# Shaping a minibinder for a DUF1059 protein

The target is a DUF1059 domain-containing protein from the TACK group: MTLSINCKDVGDPVCTHTMYGETEEELMENAKKHGIEVHGYTEESFEEEMAKNLENFRKVIKTT

The starting binder has 91 residues: SVKDELQVPLFRGRQKAALENIKRAERLRRRGKRSKRRFKRLLRRIKRFVRRLRGFSKFIKRILRRAGDPKKLRKLKRMLREIERRLKALN

Predicted starting complex, target first:
């Protein structure tokens, strides 16, 4: 079972990247890596905002 | 909407991160000649991040206006102005 999130749904309306993972933990780690590299998050700032908004984040996860 | 409720706080996170990166660049500039390549590389990355942030800000401002949340809108605008001001000073 593959989990995914489209970046346009969580951050940047012009970003076409889709993040994937076989578990939520893997998905969040890949989302963190993308946010740091592409969108300028620090690890701390990404973790803080994602923790505050975890319930809403889970609502936009798609399963394949 | 769930997407709106997620996008606004994540945008704030990007603003905070941009300021943290700018502060890092300011420290590198103070270290002088030894840090010049790292400073220029970081500055280029910050410019890219802020350009994306600037484009996205129009969308976020629209969300906040629709929600009738003028306090959040003012705070977002103030932080974006601070980011732009400090970035301009680094050039």
């Amino acid at each position: 079972m593959t989990l995914s999130i489209n970046c346009k749904d969580v951050g940047d309306p012009v970003c076409t990247h889709t993040m994937y993972g076989e578990t939520e933990e893997e998905l969040m780690e890949n989302a963190k890596k993308h946010g740091i590299e592409v969108h300028g998050y620090t690890e701390e700032s990404f973790e803080e905002e994602m923790a505050k908004n975890l319930e809403n984040f889970r609502k936009v996860i798609k399963t394949t | 909407s769930v997407k709106d409720e997620l996008q606004v706080p994540l945008f704030r996170g990007r603003q905070k991160a941009a300021l943290e990166n700018i502060k890092r660049a300011e420290r590198l500039r103070r270290r002088g000649k030894r840090s010049k390549r790292r400073f220029k590389r970081l500055l280029r990355r910050i410019k890219r991040f802020v350009r994306r942030l600037r484009g996205f800000s129009k969308f976020i401002k629209r969300i906040l206006r629709r929600a009738g949340d003028p306090k959040k809108l003012r705070k977002l605008k103030r932080m974006l102005r601070e980011i732009e001001r400090r970035l301009k000073a680094l050039n």

## The site

Binder helix 1 lies across the target's hydrophobic V10, Y41, F57 and V60, with the acidic target residues D9, D12, E48 and E49 nearby. Binder helix 2 meets target G11 to P13 and E37 to G40.

All structures here are computer models, and the binding effects are predicted from them, not measured. Each round mutates the parent, meaning the best design so far. Target residues are labelled as such; all others are the binder's.

## Helix 2 and the tip of helix 1

Problem 1. What happens to predicted affinity when F11M/F49D is introduced?

Solution. It falls sharply, so the parent stays. F11 only grazes target Y41, whereas F49 rests on target V38, H39 and G40. Replacing that ring with a charge plausibly costs packing, but the variant cannot be placed reliably.

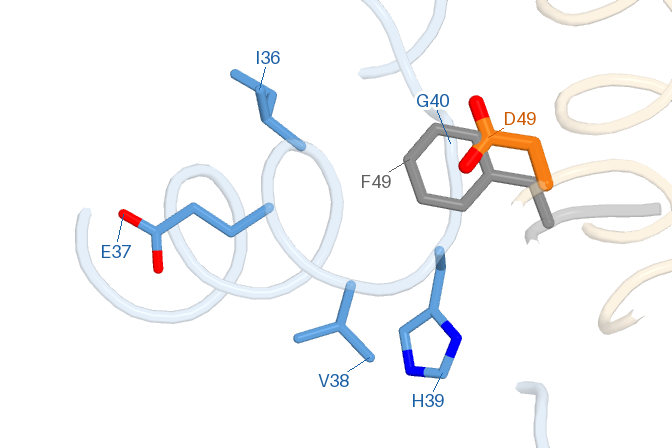
F49D beside target I36 to G40, with the old side chain gray, the new one orange and target residues blue. The close-ups each come from a single predicted structure, whose polar contacts are dashed; a bond that most other predictions lack is treated as absent in the text.

Problem 2. Predict the direction in which K3N/F56M shifts affinity.

Solution. Downward; predicted affinity drops. Asparagine lacks the charge for K3's salt bridge to target D9, and methionine replaces a ring lying against target G11, D12 and P13. Without a dependable model of the complex, either could be responsible.

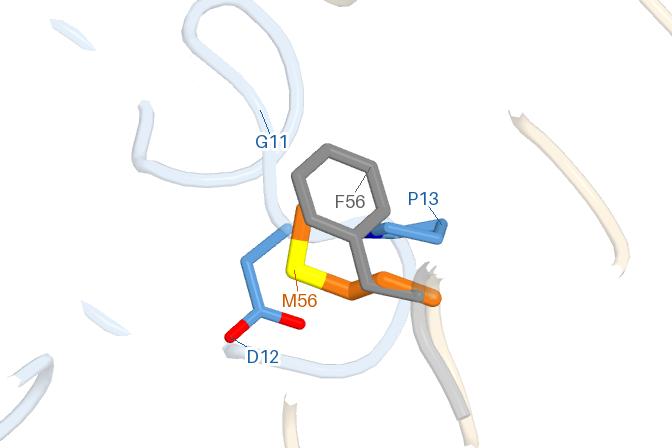
F56M beside target G11, D12 and P13.

Problem 3. Is it true that V2A/E5K would leave binding unaffected?

Solution. Yes, predicted binding is essentially unaffected, and the parent stays. The smaller A2 keeps target K59 but loses target N56, which K5 now leans on. These positions seem to allow some variation.

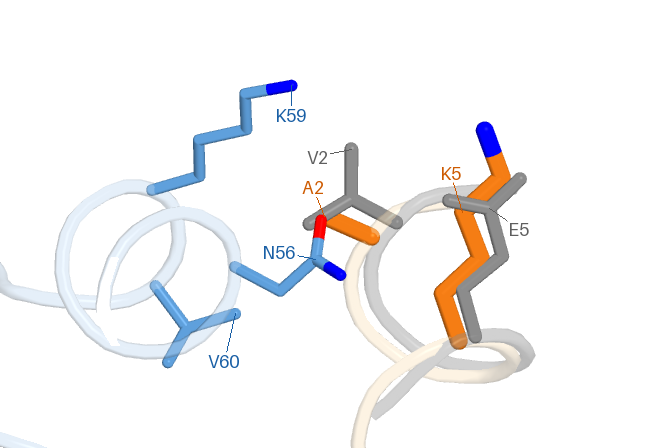
V2A/E5K near target N56, K59 and V60.

## The middle of helix 1 and the target loops

Problem 4. Should the L10F/E20T variant bind worse than the parent?

Solution. No, it is predicted to bind far better and becomes the parent. F10 keeps leucine's contacts with target V10 and E49 and its backbone hydrogen bond to target Y41, while adding packing against target Y41, F46 and M50. T20 still touches target T42 but loses the hydrogen bond. G13 gains a backbone hydrogen bond to target S45, and N21 loses its bond to target G40. Filling a hydrophobic pocket is a plausible explanation, though neither mutation is tested alone.

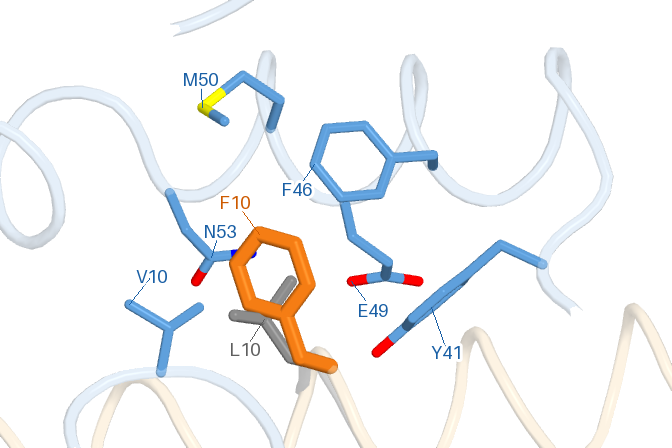
L10F among target V10, Y41, F46, E49, M50 and N53.

Problem 5. What happens to affinity with R14L/F56W?

Solution. Predicted affinity falls steeply, and no reliable arrangement emerges. Leucine cannot reproduce R14's salt bridge to target D12, and tryptophan may be too bulky for the same target loop.

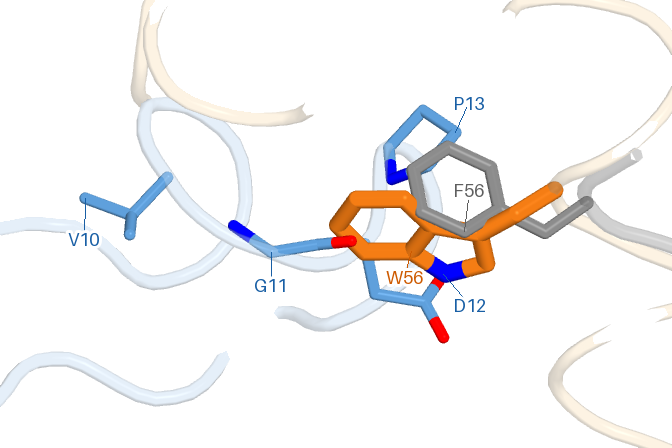
F56W, laid onto the parent's pose, beside target V10 to P13.

Problem 6. Predict which way E5I/A17G moves affinity.

Solution. Downward; computed affinity drops. I5 loses the parent's hydrogen bond to target N56, and G17 lacks the methyl group that meets target Y41. Although N21 regains target G40 and F10 reaches target F57, both L6 and F10 lose target V10, and F10 leaves target F46.

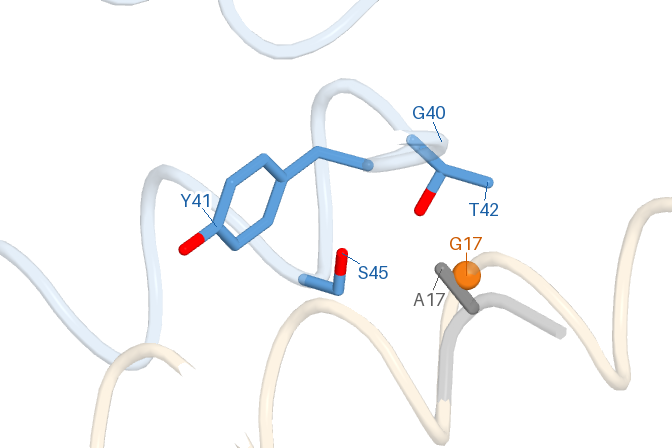
A17G near target G40, Y41, T42 and S45.

Problem 7. Is it true that A17G/F56S would leave binding unchanged?

Solution. No, predicted binding rises, and both mutations are carried forward. The small hydroxyl-bearing S56 hydrogen-bonds to target D12 while still touching target P13. R14 and N21 gain bonds to the backbone of target G11 and G40, respectively, and R52 meets target V38. G17 again only skims the surface. Since round 6 shares A17G, the contrast suggests that serine suits this loop, that E5I is costly, or both.

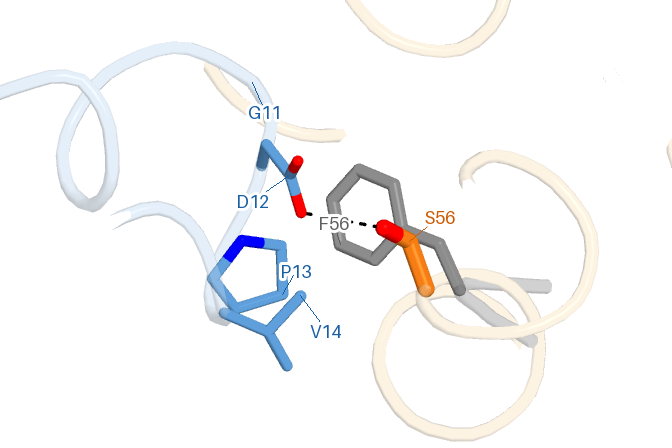
F56S beside target G11 to V14.

## Around position 6 and the interface edges

Problem 8. Should L6F/R24K bind worse than the parent?

Solution. Yes, far worse by prediction. L6 nestles against target V10, N56, F57 and V60. F6 trades target F57 for target D9, and E5 loses its bond to target N56, suggesting that the rigid ring fits poorly. K24 gives up only a glancing contact with target T42.

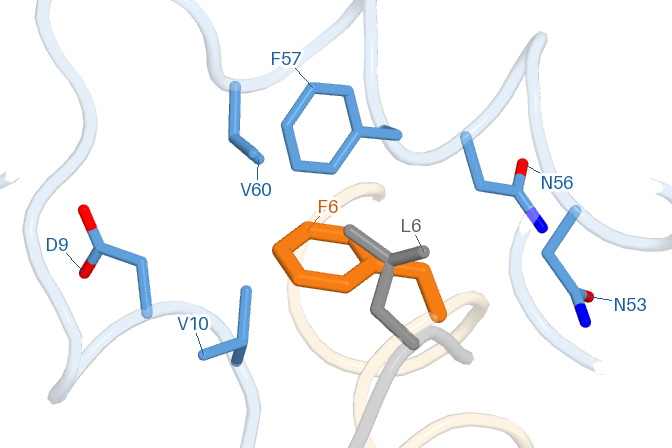
L6F among target D9, V10, N53, N56, F57 and V60.

Problem 9. What happens to affinity when E5S/L6D is introduced?

Solution. Modelled affinity falls sharply. D6 forms a salt bridge with target K59 but abandons leucine's hydrophobic patch. S5 loses the bond to target N56, and V2 and K3 lose packing too. A new charge pair apparently cannot repay the loss of nonpolar contact.

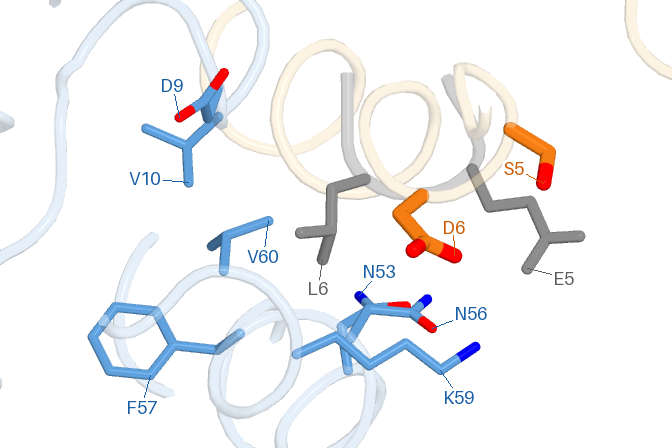
E5S/L6D near target D9, V10, N53, N56, F57, K59 and V60.

Problem 10. Predict the direction in which E5S/R45H shifts affinity.

Solution. Neither direction; predicted affinity is about the same, and the parent stays. Hydrogen bonds from E5 to target N56 and from R45 to the backbone of target I36 disappear, so both look dispensable. Tolerance of E5S here points to L6D as the likely cause in round 9.

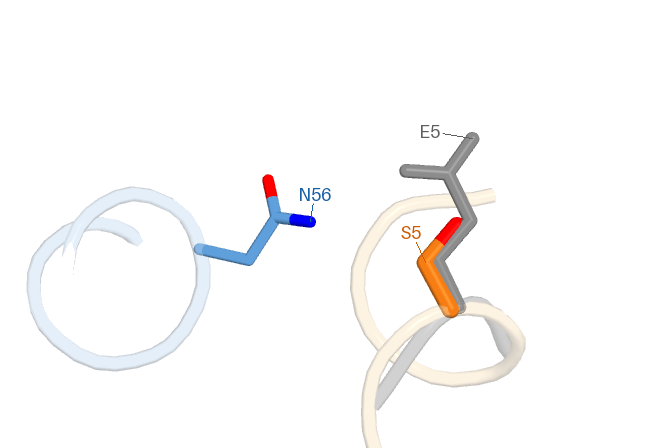
E5S beside target N56.

## The target loops and the helix between them

Problem 11. Is it true that V2W/G17Q would leave binding unaffected?

Solution. No, predicted binding drops greatly. V2 sits against target N56 and K59, and G17 lies close to target G40, Y41, T42 and S45. Larger side chains could crowd either spot, but the variant's placement is too uncertain to tell.

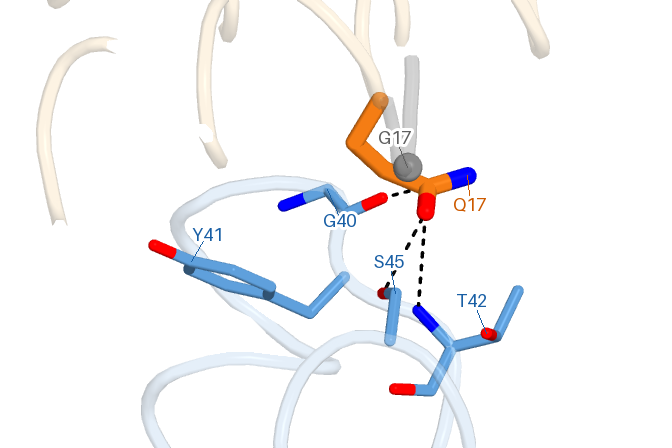
G17Q near target G40, Y41, T42 and S45.

Problem 12. Should R12I/S56K bind worse than the parent?

Solution. Yes, it is expected to bind far worse. Despite its positive charge, K56 makes no salt bridge with target D12; it replaces serine's bond to that residue with one to the backbone of target G11. R14, R52 and F59 lose packing on target D12, V38 and P13, respectively. I12 only brushes target E49, so the long lysine may be unsettling its neighbors.

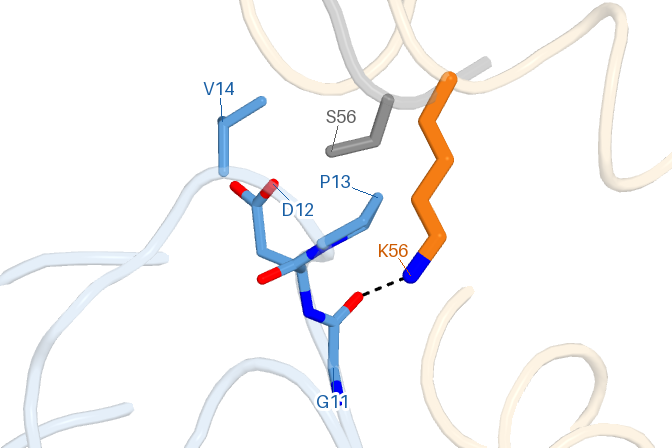
S56K beside target G11 to V14.

Problem 13. What happens to affinity with R12E/A18I?

Solution. Predicted affinity rises, and this variant becomes the parent. Where A18 hardly reaches target G40, I18 presses against it and their backbones hydrogen-bond. F49 adds target E37, while S56 slips off target P13. Position 12 has no lasting contact before or after, which suggests that isoleucine's closer fit matters, though the charge reversal may contribute.

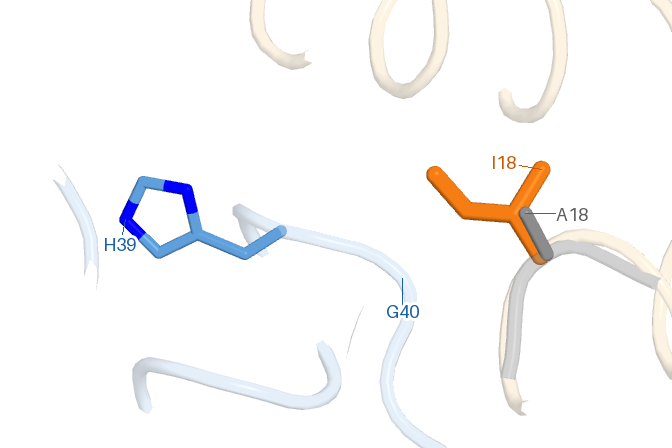
A18I beside target H39 and G40.

## Helix 1 around positions 10 and 14

Problem 14. Predict which way Q7F/F10Y moves affinity.

Solution. Downward; predicted affinity drops steeply. F7 lies on target D9 to G11 but loses Q7's hydrogen bonds to the backbone of target K8 and V10. Y10 reaches target F57 yet no longer packs against target Y41, F46 or M50, perhaps because its hydroxyl suits the pocket poorly. R14 also loses its salt bridge to target D12.

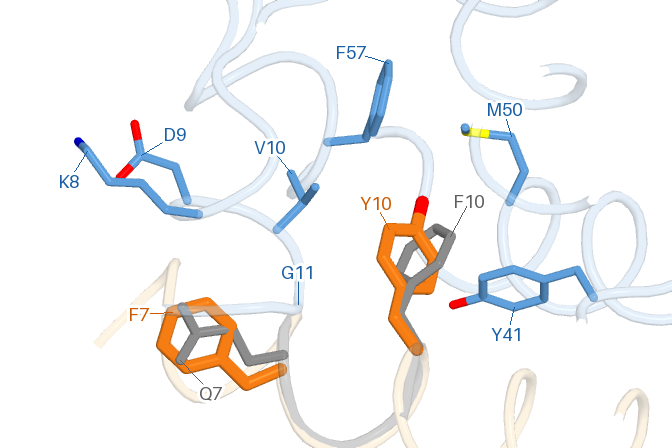
Q7F/F10Y among target K8 to G11, Y41, M50 and F57.

Problem 15. Is it true that G13F/R14M would leave binding unchanged?

Solution. No, computed binding is much weaker. F13 spreads over target Y41, S45, F46, E48 and E49, but the backbone bond to target S45 goes, and F10 loses target F46. M14 keeps target H39 and Y41 while forfeiting arginine's polar links to target G11 and D12. Added contact evidently need not mean a better fit.

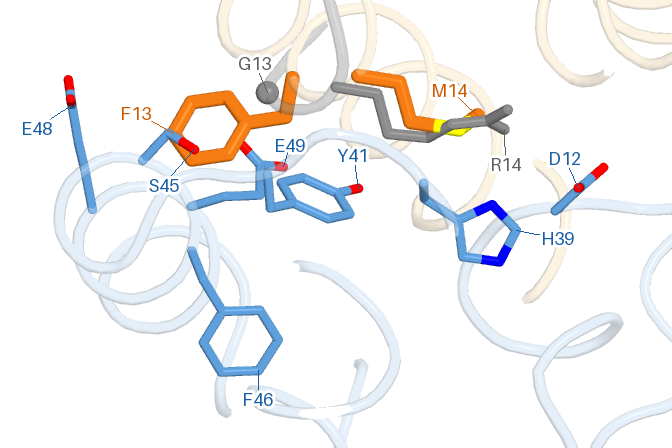
G13F/R14M near target D12, H39, Y41, S45, F46, E48 and E49.

Problem 16. Should Q7R/F59L bind worse than the parent?

Solution. No, it is predicted to bind about as well, and the parent stays. R7 preserves the bond to the backbone of target K8 and adds a salt bridge to target D9, while L59 still covers target P13. F10 loses target V10, and R52 replaces R14 as the salt-bridge partner of target D12. Gains and losses may cancel.

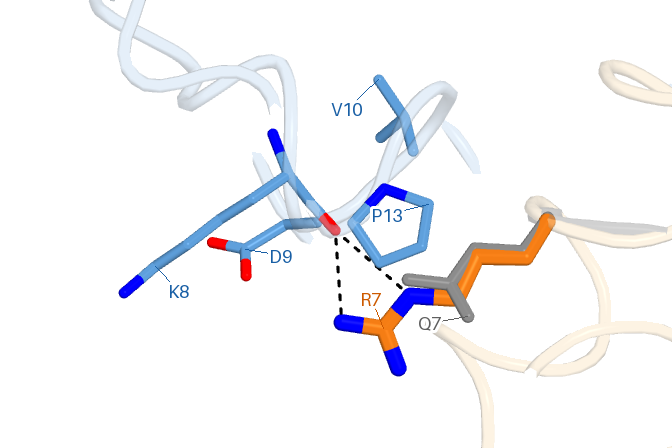
Q7R with target K8, D9, V10 and P13.

Problem 17. What happens to affinity when F10H/R14F is introduced?

Solution. Predicted affinity falls a long way. The smaller, more polar H10 adds a hydrogen bond to target Y41 but leaves target F46, E49 and M50. F14 covers arginine's old neighbors yet offers no charge to target D12. Both changes plausibly hurt.

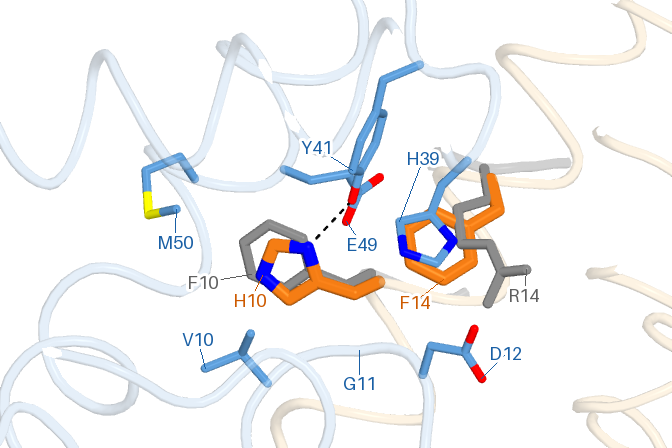
F10H/R14F among target V10 to D12, H39, Y41, E49 and M50.

Problem 18. Predict the direction in which G13M/R14M shifts affinity.

Solution. Downward; the predicted drop is large. As in round 15, position 13 gains packing but loses its bond to target S45, and M14 lets go of target G11 and D12. F10 also loses its backbone bond to target Y41. A flexible side chain at 13 does not rescue the pairing with R14M.

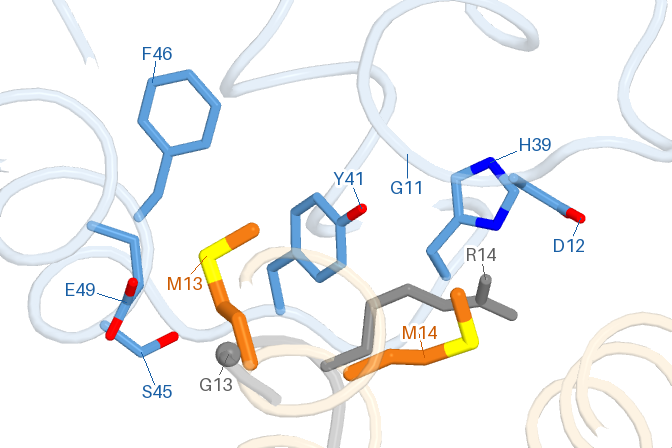
G13M/R14M near target G11, D12, H39, Y41, S45, F46 and E49.

Problem 19. Is it true that V2I/R14V would leave binding unaffected?

Solution. No, predicted binding drops. I2 keeps valine's contacts with target N56 and K59, so suspicion falls on V14, which retains target H39 and Y41 but loses target G11 and D12. F10 also leaves target F46. R52 takes up a salt bridge to target D12, apparently without making up the difference.

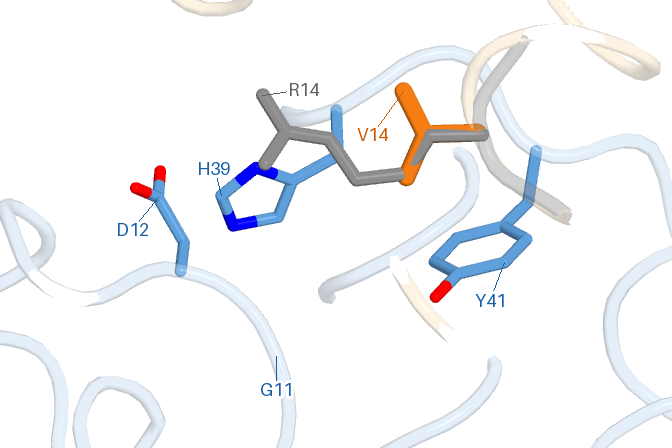
R14V beside target G11, D12, H39 and Y41.

## The whole interface

The best design carries L10F/R12E/A17G/A18I/E20T/F56S from rounds 4, 7 and 13. Its interface is modelled with confidence, and it is predicted to bind far better than the start.

Its sequence is: SVKDELQVPFFEGRQKGILTNIKRAERLRRRGKRSKRRFKRLLRRIKRFVRRLRGSSKFIKRILRRAGDPKKLRKLKRMLREIERRLKALN

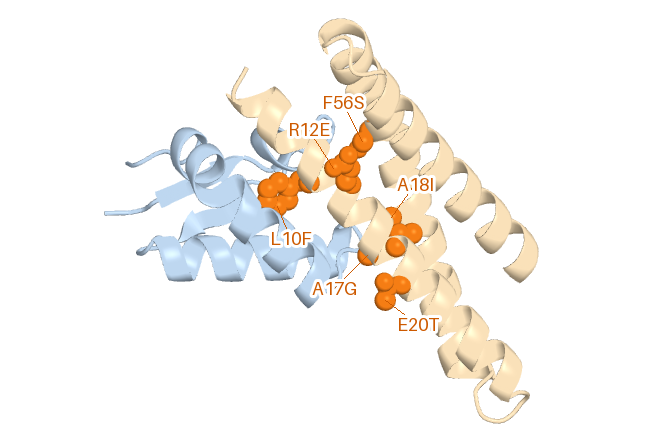
The final complex, with the target pale blue, the binder pale orange and side chains that differ from the start as orange spheres.

The predictions favor two hydrophobic anchors on helix 1: leucine at 6 against target V10, F57 and V60, and phenylalanine at 10 against target Y41, F46 and M50. They also favor arginine at 14, which combines packing on target H39 and Y41 with polar bonds to target G11 and D12. Around these sit a hydrogen-bond donor at 7, glycines at 13 and 17, and isoleucine at 18 against target G40. On helix 2, the preference is for phenylalanine at 49 over target E37 to G40 and a small polar serine at 56 beside target D12.

Positions 2, 5, 45 and 59 accept some change. The predictions argue against aspartate at 6 or 49, a ring at 6, polar rings at 10, bulk at 13, 17 or 56, and replacing R14. Because every round pairs two mutations, each of these preferences remains an inference.